# A helical minibinder for the molybdopterin synthase sulfur carrier subunit

The surface the binder covers runs across the target's strands, over neighbouring loops and along its C-terminal tail, mixing nonpolar side chains with charged ones. The target is the molybdopterin synthase sulfur carrier subunit from unclassified Betaproteobacteria, and the binder is a 90-residue helical protein. All structures and binding outcomes here come from computation, not measurement.

Target sequence: MKVILRGTLTEGAPRQEFELPREGNMTREELLTSLSAQVPGLDRYLKAAARKGTPVAIMVVADGNWVHPGDSIRADAEVELCPPISGG

Starting design: HSIKEIMALKLLKEIAPILAKLKKLAKEKPGDKEVAEAISFHGGFHKMFIQEVKEAREKGDKKAMAKNLRLIKDLKEYALEDFKELKAAN

A model of the two together, with the target as the first chain:
């Protein structure tokens, strides 16, 4: 699985694009949790989602398709992570 | 303006009334965390895509504009579906 970071998620990450080795499919939620160690910018979104009891507020795009909460992602997908613009 | 830019801007305008419907629902269900999160989520990406379309235009980046158009279509459909599900929950 190739992971591409956008926006503020690139801050503190080792690189903007990297491989996440996978042999099986995973859910959107499993992906976001597994990336927390490599993508420090995700931590606040994971914590906010857990506190609110809501889906993690990150847009996940797999092979050009928007991945909804609970959807499965193929192990060989190219995945892009996009945070929303905060504030307002 | 390109045809893709015109279509993207039109879709962004069509998302605004969907956000208004979510805000009206929040008034009908004060304290509903799912409705509040839906407003924050879809509103945040609405603002993001307004900026992304402007940047793609300024850079003449046709690939970025085409990608933005596809994702803005998805945002509109997701926001509308999310509103319908949240409204039907009661």
């Amino acid at each position: 699985m190739k992971v591409i970071l956008r926006g503020t998620l690139t801050e503190g990450a080792p690189r903007q694009e990297f491989e996440l080795p996978r042999e099986g499919n995973m859910t959107r939620e499993e992906l976001l949790t597994s990336l927390s160690a490599q993508v420090p910018g995700l931590d606040r979104y994971l914590k906010a989602a857990a506190r609110k009891g809501t889906p993690v507020a990150i847009m996940v795009v797999a092979d050009g398709n928007w991945v909804h909460p609970g959807d499965s992602i193929r192990a060989d997908a190219e995945v892009e992570l996009c945070p929303p613009i905060s504030g307002g | 303006h390109s045809i893709k830019e015109i279509m993207a801007l039109k879709l962004l305008k069509e998302i605004a009334p969907i956000l208004a419907k979510l805000k009206k629902l929040a008034k009908e269900k004060p304290g509903d965390k799912e409705v509040a999160e839906a407003i924050s989520f879809h509103g945040g990406f609405h603002k993001m895509f307004i900026q992304e379309v402007k940047e793609a235009r300024e850079k003449g980046d046709k690939k970025a504009m085409a990608k933005n158009l596809r994702l803005i279509k998805d945002l509109k459909e997701y926001a509308l579906e999310d509103f319908k599900e949240l409204k039907a929950a009661n």

Each candidate is built on the incumbent, the best design so far, and compared with it. Target residues are always marked as such; all others belong to the binder.

## Helix 2 and the target's C-terminal stretch

In terms of predicted binding, F45H makes the binder far superior to the starting design. The start has no reliable placement on the target, whereas H45, on helix 2, rests against target M59, P83 and P84 and hydrogen-bonds to the backbone of target C82. Histidine keeps a flat ring while adding polar nitrogens, so a directional bond plausibly helps fix the helix in place. This candidate becomes the incumbent.

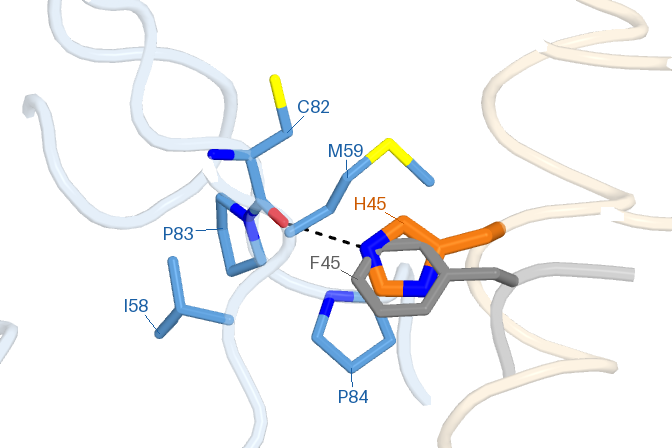
F45H beside target I58, M59, C82, P83 and P84, with the old side chain gray, the new one orange and target residues blue. Dashes in these pictures mark polar contacts in a single prediction; the text follows the consensus of the predictions, so the two can differ.

In our calculations, K47E with E52P is predicted to weaken binding severely. In the incumbent, K47 lies against target I85 and G88 and hydrogen-bonds to the backbone of target G87, while E52 forms a salt bridge with target R6. The candidate finds no dependable binding mode. Either the charge reversal or a helix-disrupting proline could be responsible, and both are discarded.

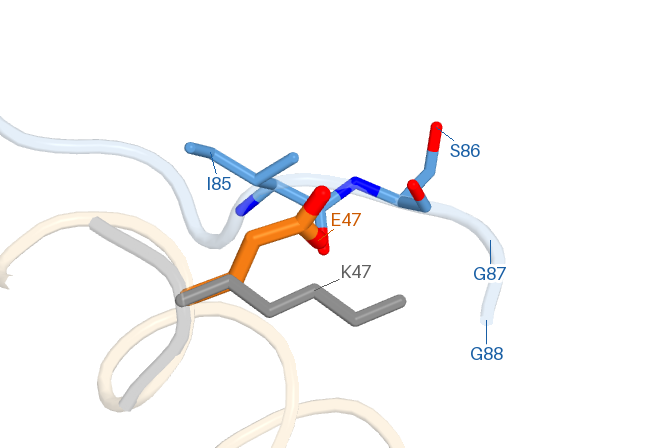
K47E laid onto the earlier design's pose, beside target I85, S86, G87 and G88.

Our model estimates that K33Q leaves binding about the same. Neither lysine nor glutamine at this helix 2 position keeps a lasting contact with the target, which fits the indifference to losing the charge. The incumbent stays.

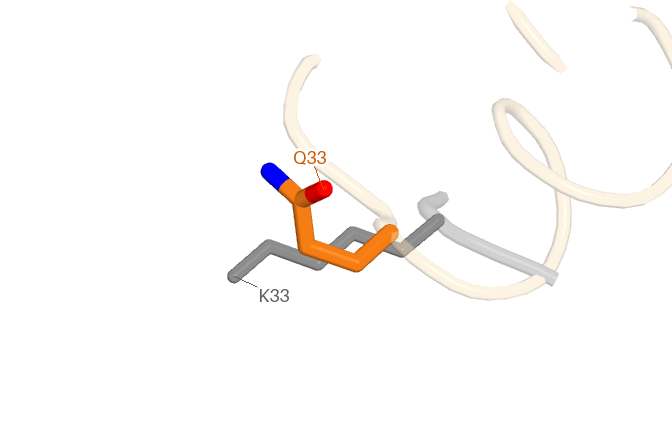
K33Q, with no target residue near enough to be drawn.

With Q51H and L71I, the predicted affinity falls sharply. Q51 only grazes target I85, and histidine loses that touch. On helix 3, L71 sits against target V61, N65 and W66, while isoleucine meets target M59 and V61. Branching nearer the backbone may keep it from reaching target W66, but the two substitutions cannot be separated here. Neither is kept.

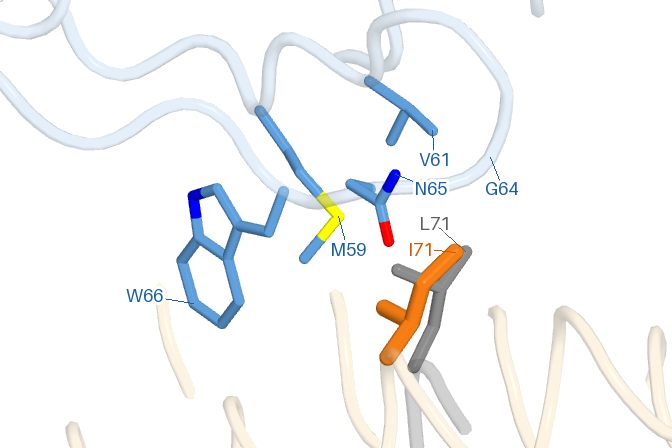
L71I among target M59, V61, G64, N65 and W66.

Once Q51W is in place, the binder is expected to hold the target more loosely. Tryptophan gives up glutamine's faint contact with target I85 and gains no steady partner for its large ring. So small a change in contacts does not fully explain the decline. Q51 stays.

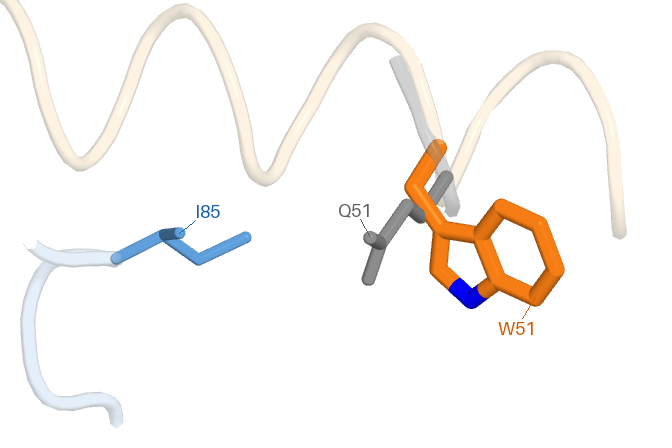
Q51W next to target I85.

## The strand arginines and the patch around target W66

Judged by predicted binding, E52D with E81K makes the binder superior to the incumbent. E52 pairs with target R6, whereas the shorter D52 bridges to both target R6 and R15. Position 81 on helix 3 stays off the target in either form. Elsewhere, F41 gains packing against target M59 and M48 against target R6, H45 leaves target P83, and K67 no longer sits near the like charge of target R6. The shorter acid may let helix 2 seat differently, although E81K could also contribute. Both substitutions are carried forward.

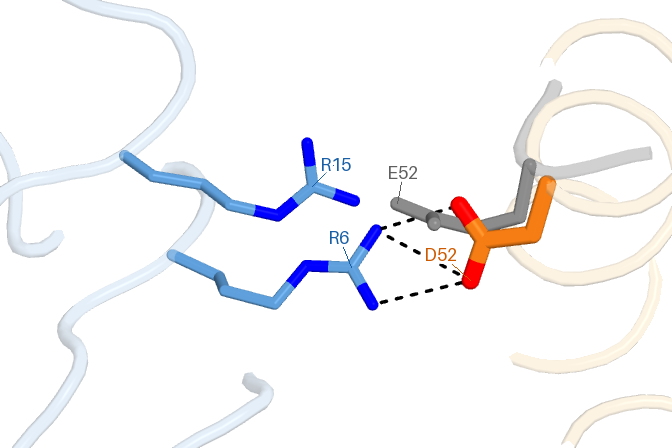
E52D facing target R6 and R15.

In our calculations, H45R with D52A is predicted to weaken binding greatly. No credible complex emerges. Alanine cannot reproduce the salt bridges from D52 to target R6 and R15, and a long, charged arginine probably fits poorly where H45 meets target M59, C82 and P84. Either could account for the result, and the pair is dropped.

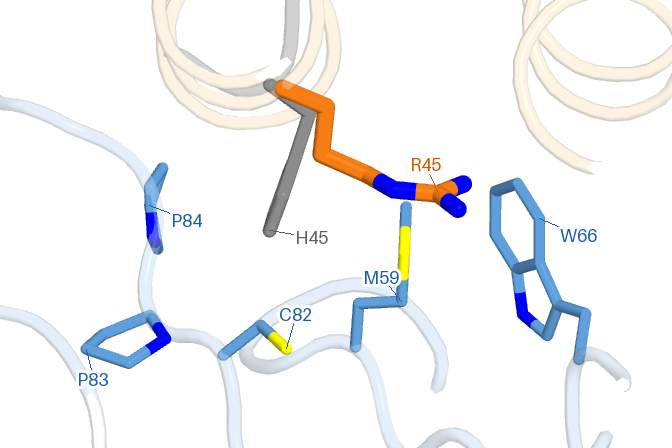
H45R superimposed on the earlier design's pose, with target M59, W66, C82, P83 and P84.

Our model estimates that L71K with D82Y diminishes binding substantially. K71 keeps target V61 but loses target N65 and W66, and its new salt bridge to target E80 comes with a position near the positive target R6. Residue 82 has no stable contact before or after. Nearby, K67 trades target E80 for target E78, and F41 loses target V56. New polar links, including E37 to target K52, apparently do not repay the lost packing. The incumbent stands.

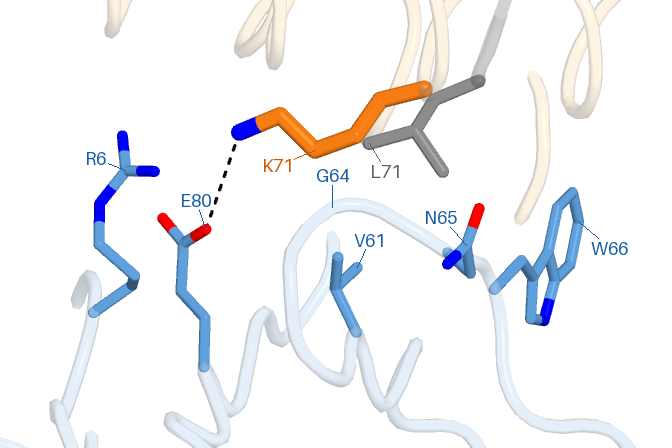
L71K with target R6, V61, N65, W66 and E80.

With L71F and L75H, the computed affinity drops steeply. In the incumbent both leucines lean on target W66, with L71 also covering target V61 and N65; the candidate has no well-defined placement. A rigid phenyl ring may crowd the patch, or histidine may be too polar for it. Both leucines are retained.

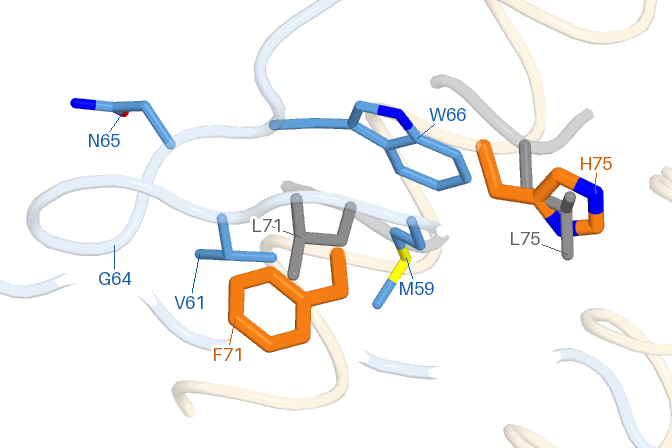
L71F and L75H near target M59, V61, N65 and W66.

Once P17K, D52E and D74S are introduced, the binder is predicted to bind far more loosely. Position 17 on helix 1 remains off the interface, and S74 touches target W66 as D74 does. E52 keeps target R6 but loses target R15, while the packing of F41 on target M59 and M48 on target R6 disappears. This reverses the gains seen with E52D and supports a preference for the shorter acid, without isolating it. None of the three is kept.

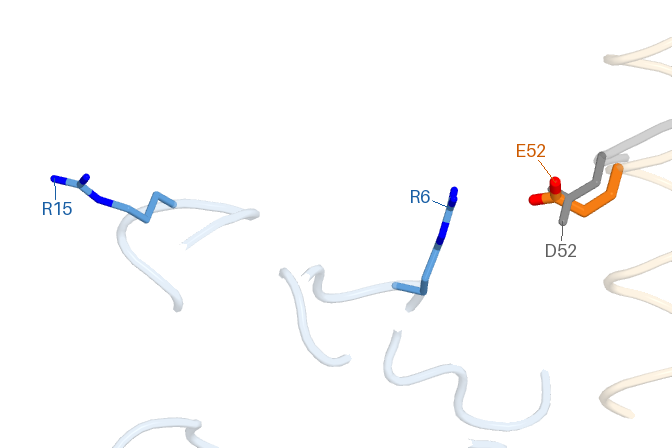
D52E facing target R6 and R15.

## The target's tail and the loops flanking its strands

For predicted binding, the combination of K33Q, H42I and Q51M makes the binder superior to the incumbent. Positions 33 and 42 have no persistent target contact before or after, and M51 brushes target I85 as lightly as Q51 does. The contacts do not explain the gain. K33Q alone is neutral in an earlier background, which hints at the other two without settling the matter. All three enter the incumbent.

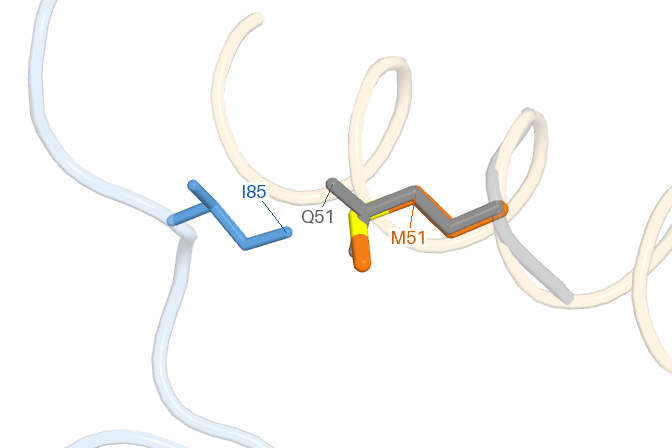
Q51M next to target I85.

In our calculations, G44F, K67N and L75W together are predicted to weaken binding drastically. In the incumbent, G44 shares a backbone-to-backbone hydrogen bond with target I85, K67 touches target G64 and pairs with target E80, and L75 meets target W66. The candidate cannot be placed with confidence. Glycine probably allows a close approach of the tail that phenylalanine would block, but the lost charge and the bulky tryptophan are also suspects. The set is rejected.

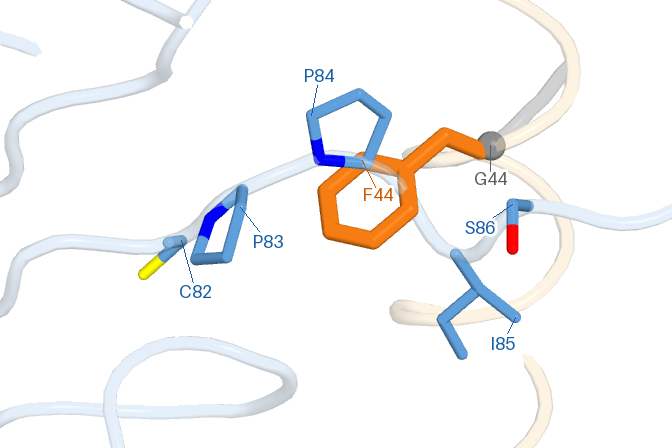
G44F laid onto the earlier design's pose, beside target C82, P83, P84, I85 and S86.

Our model estimates that F41V with D74Q and D82F greatly diminishes binding. F41 spreads over target V56, A57, I58, M59 and W66, whereas valine reaches only target A57. Q74 still meets target W66. D82, which in this incumbent forms a salt bridge with target R51, gives way to a phenylalanine against target P55. The shrunken nonpolar contact and the missing ion pair are both likely costs, and the incumbent is unchanged.

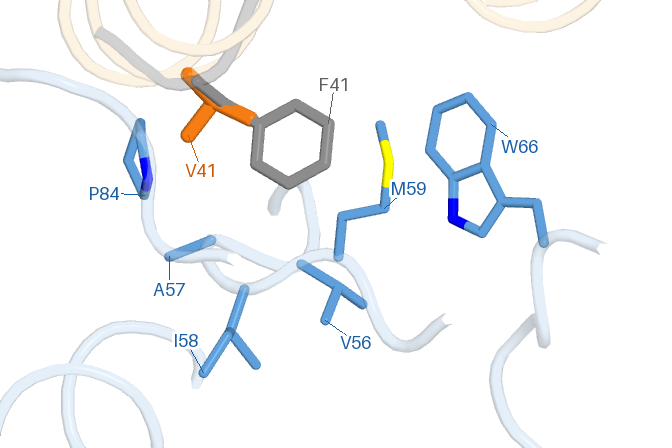
F41V against target V56, A57, I58, M59 and W66.

With E34N and E85D, the modelled affinity stays about where it was. N34 preserves both the packing and a backbone-mediated hydrogen bond with target R51, suggesting that the charge at position 34 is dispensable. D85 loses only a glancing touch on the same arginine. Neither substitution is carried forward.

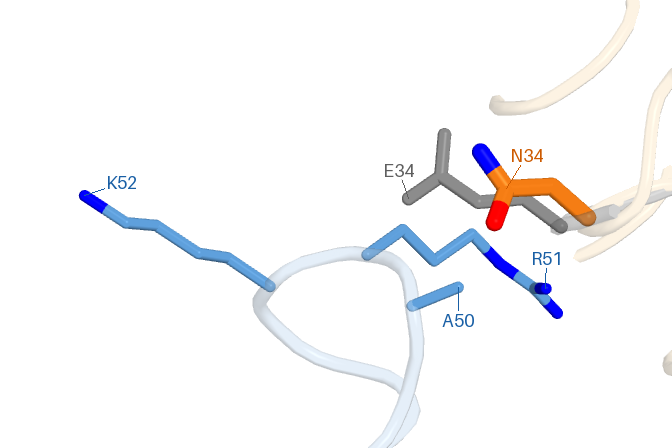
E34N beside target A50, R51 and K52.

## The rings around target M59

Once H45F and D82Q are made, the binder is expected to bind more loosely. F45 nestles against target M59, C82, P83 and P84 but cannot make histidine's hydrogen bond, and Q82 loses the salt bridge to target R51. F41 also slips off target V56 and M59, although E37 gains a salt bridge to target K52. Phenylalanine at 45 is thus compatible with a defined complex in this background. The decline agrees with the first candidate, though D82Q may share the blame, and both are set aside.

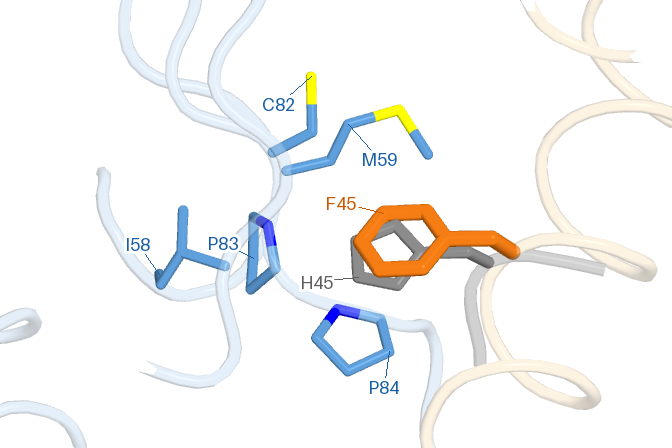
H45F beside target I58, M59, C82, P83 and P84.

In terms of predicted binding, F41D with K47L makes the binder inferior to the incumbent. D41 retains only target A57 from phenylalanine's broad footprint and brings a charge to a nonpolar surface. L47 still lies against target I85 but lacks the amine to hydrogen-bond with the backbone of target G87. Either loss could matter, and neither substitution is kept.

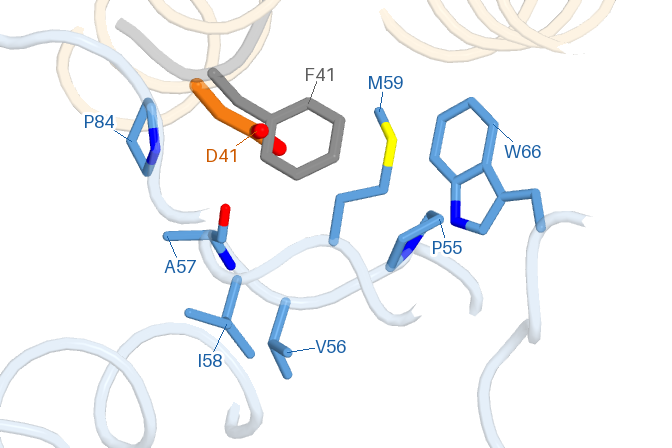
F41D near target P55, V56, A57, I58, M59 and W66.

In our calculations, F41W with F49R is predicted to weaken binding severely. Both phenylalanines contact target M59 in the incumbent, and the candidate settles into no trustworthy arrangement. Tryptophan may be too large for the space F41 fills, or arginine may bury a charge against the methionine. The incumbent is retained.

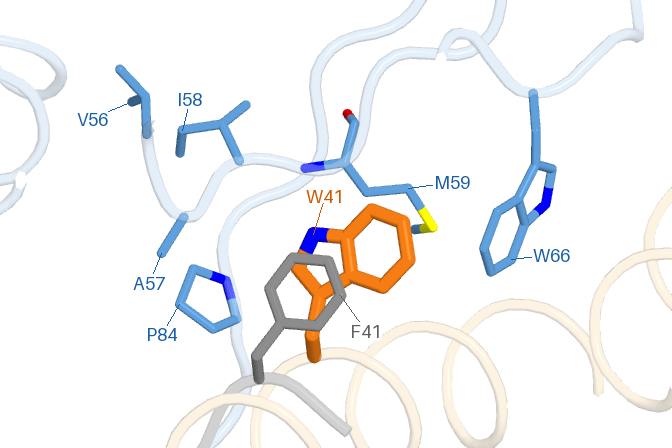
F41W near target V56, A57, I58, M59 and W66.

## The whole interface

The best design overall carries K33Q, H42I, F45H, Q51M, E52D and E81K. It is predicted to bind far better than the start, through a confidently modelled interface on helices 2 and 3.

Final sequence: HSIKEIMALKLLKEIAPILAKLKKLAKEKPGDQEVAEAISFIGGHHKMFIMDVKEAREKGDKKAMAKNLRLIKDLKEYALKDFKELKAAN

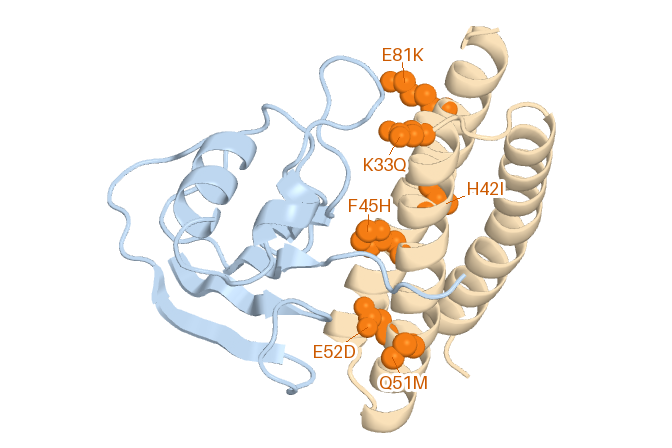
The final complex, with the target pale blue, the binder pale orange and side chains that differ from the start as orange spheres.

The predictions favor a closely fitted, mostly nonpolar centre over target M59, V61 and W66. Phenylalanines at 41 and 49 and leucines at 71 and 75 supply it, with D74 and Y78 also against target W66. Histidine at 45 has the clearest support, as the only gain traced to a single substitution; it combines ring packing with a hydrogen bond to the backbone of target C82. Along the tail, the favored design uses glycine at 44 and lysine at 47 to bond to the target backbone, with M48 against target I85.

Around that centre, the predictions favor complementary charges. Aspartate appears preferable to glutamate at 52. In the final model it pairs with target R6, while E55 takes target R15, K67 pairs with target E80, and D82 with target R51. Positions 33, 34 and 85 tolerate the polar replacements tried.

The predictions disfavor tryptophan at 51, as well as candidates that shrink, enlarge or charge F41, reshape or charge the helix 3 leucines, add bulk at 44, put arginine at 45 or 49, or remove the acid at 52. Apart from the first, these warnings come from combined substitutions, so they are less certain for any one residue.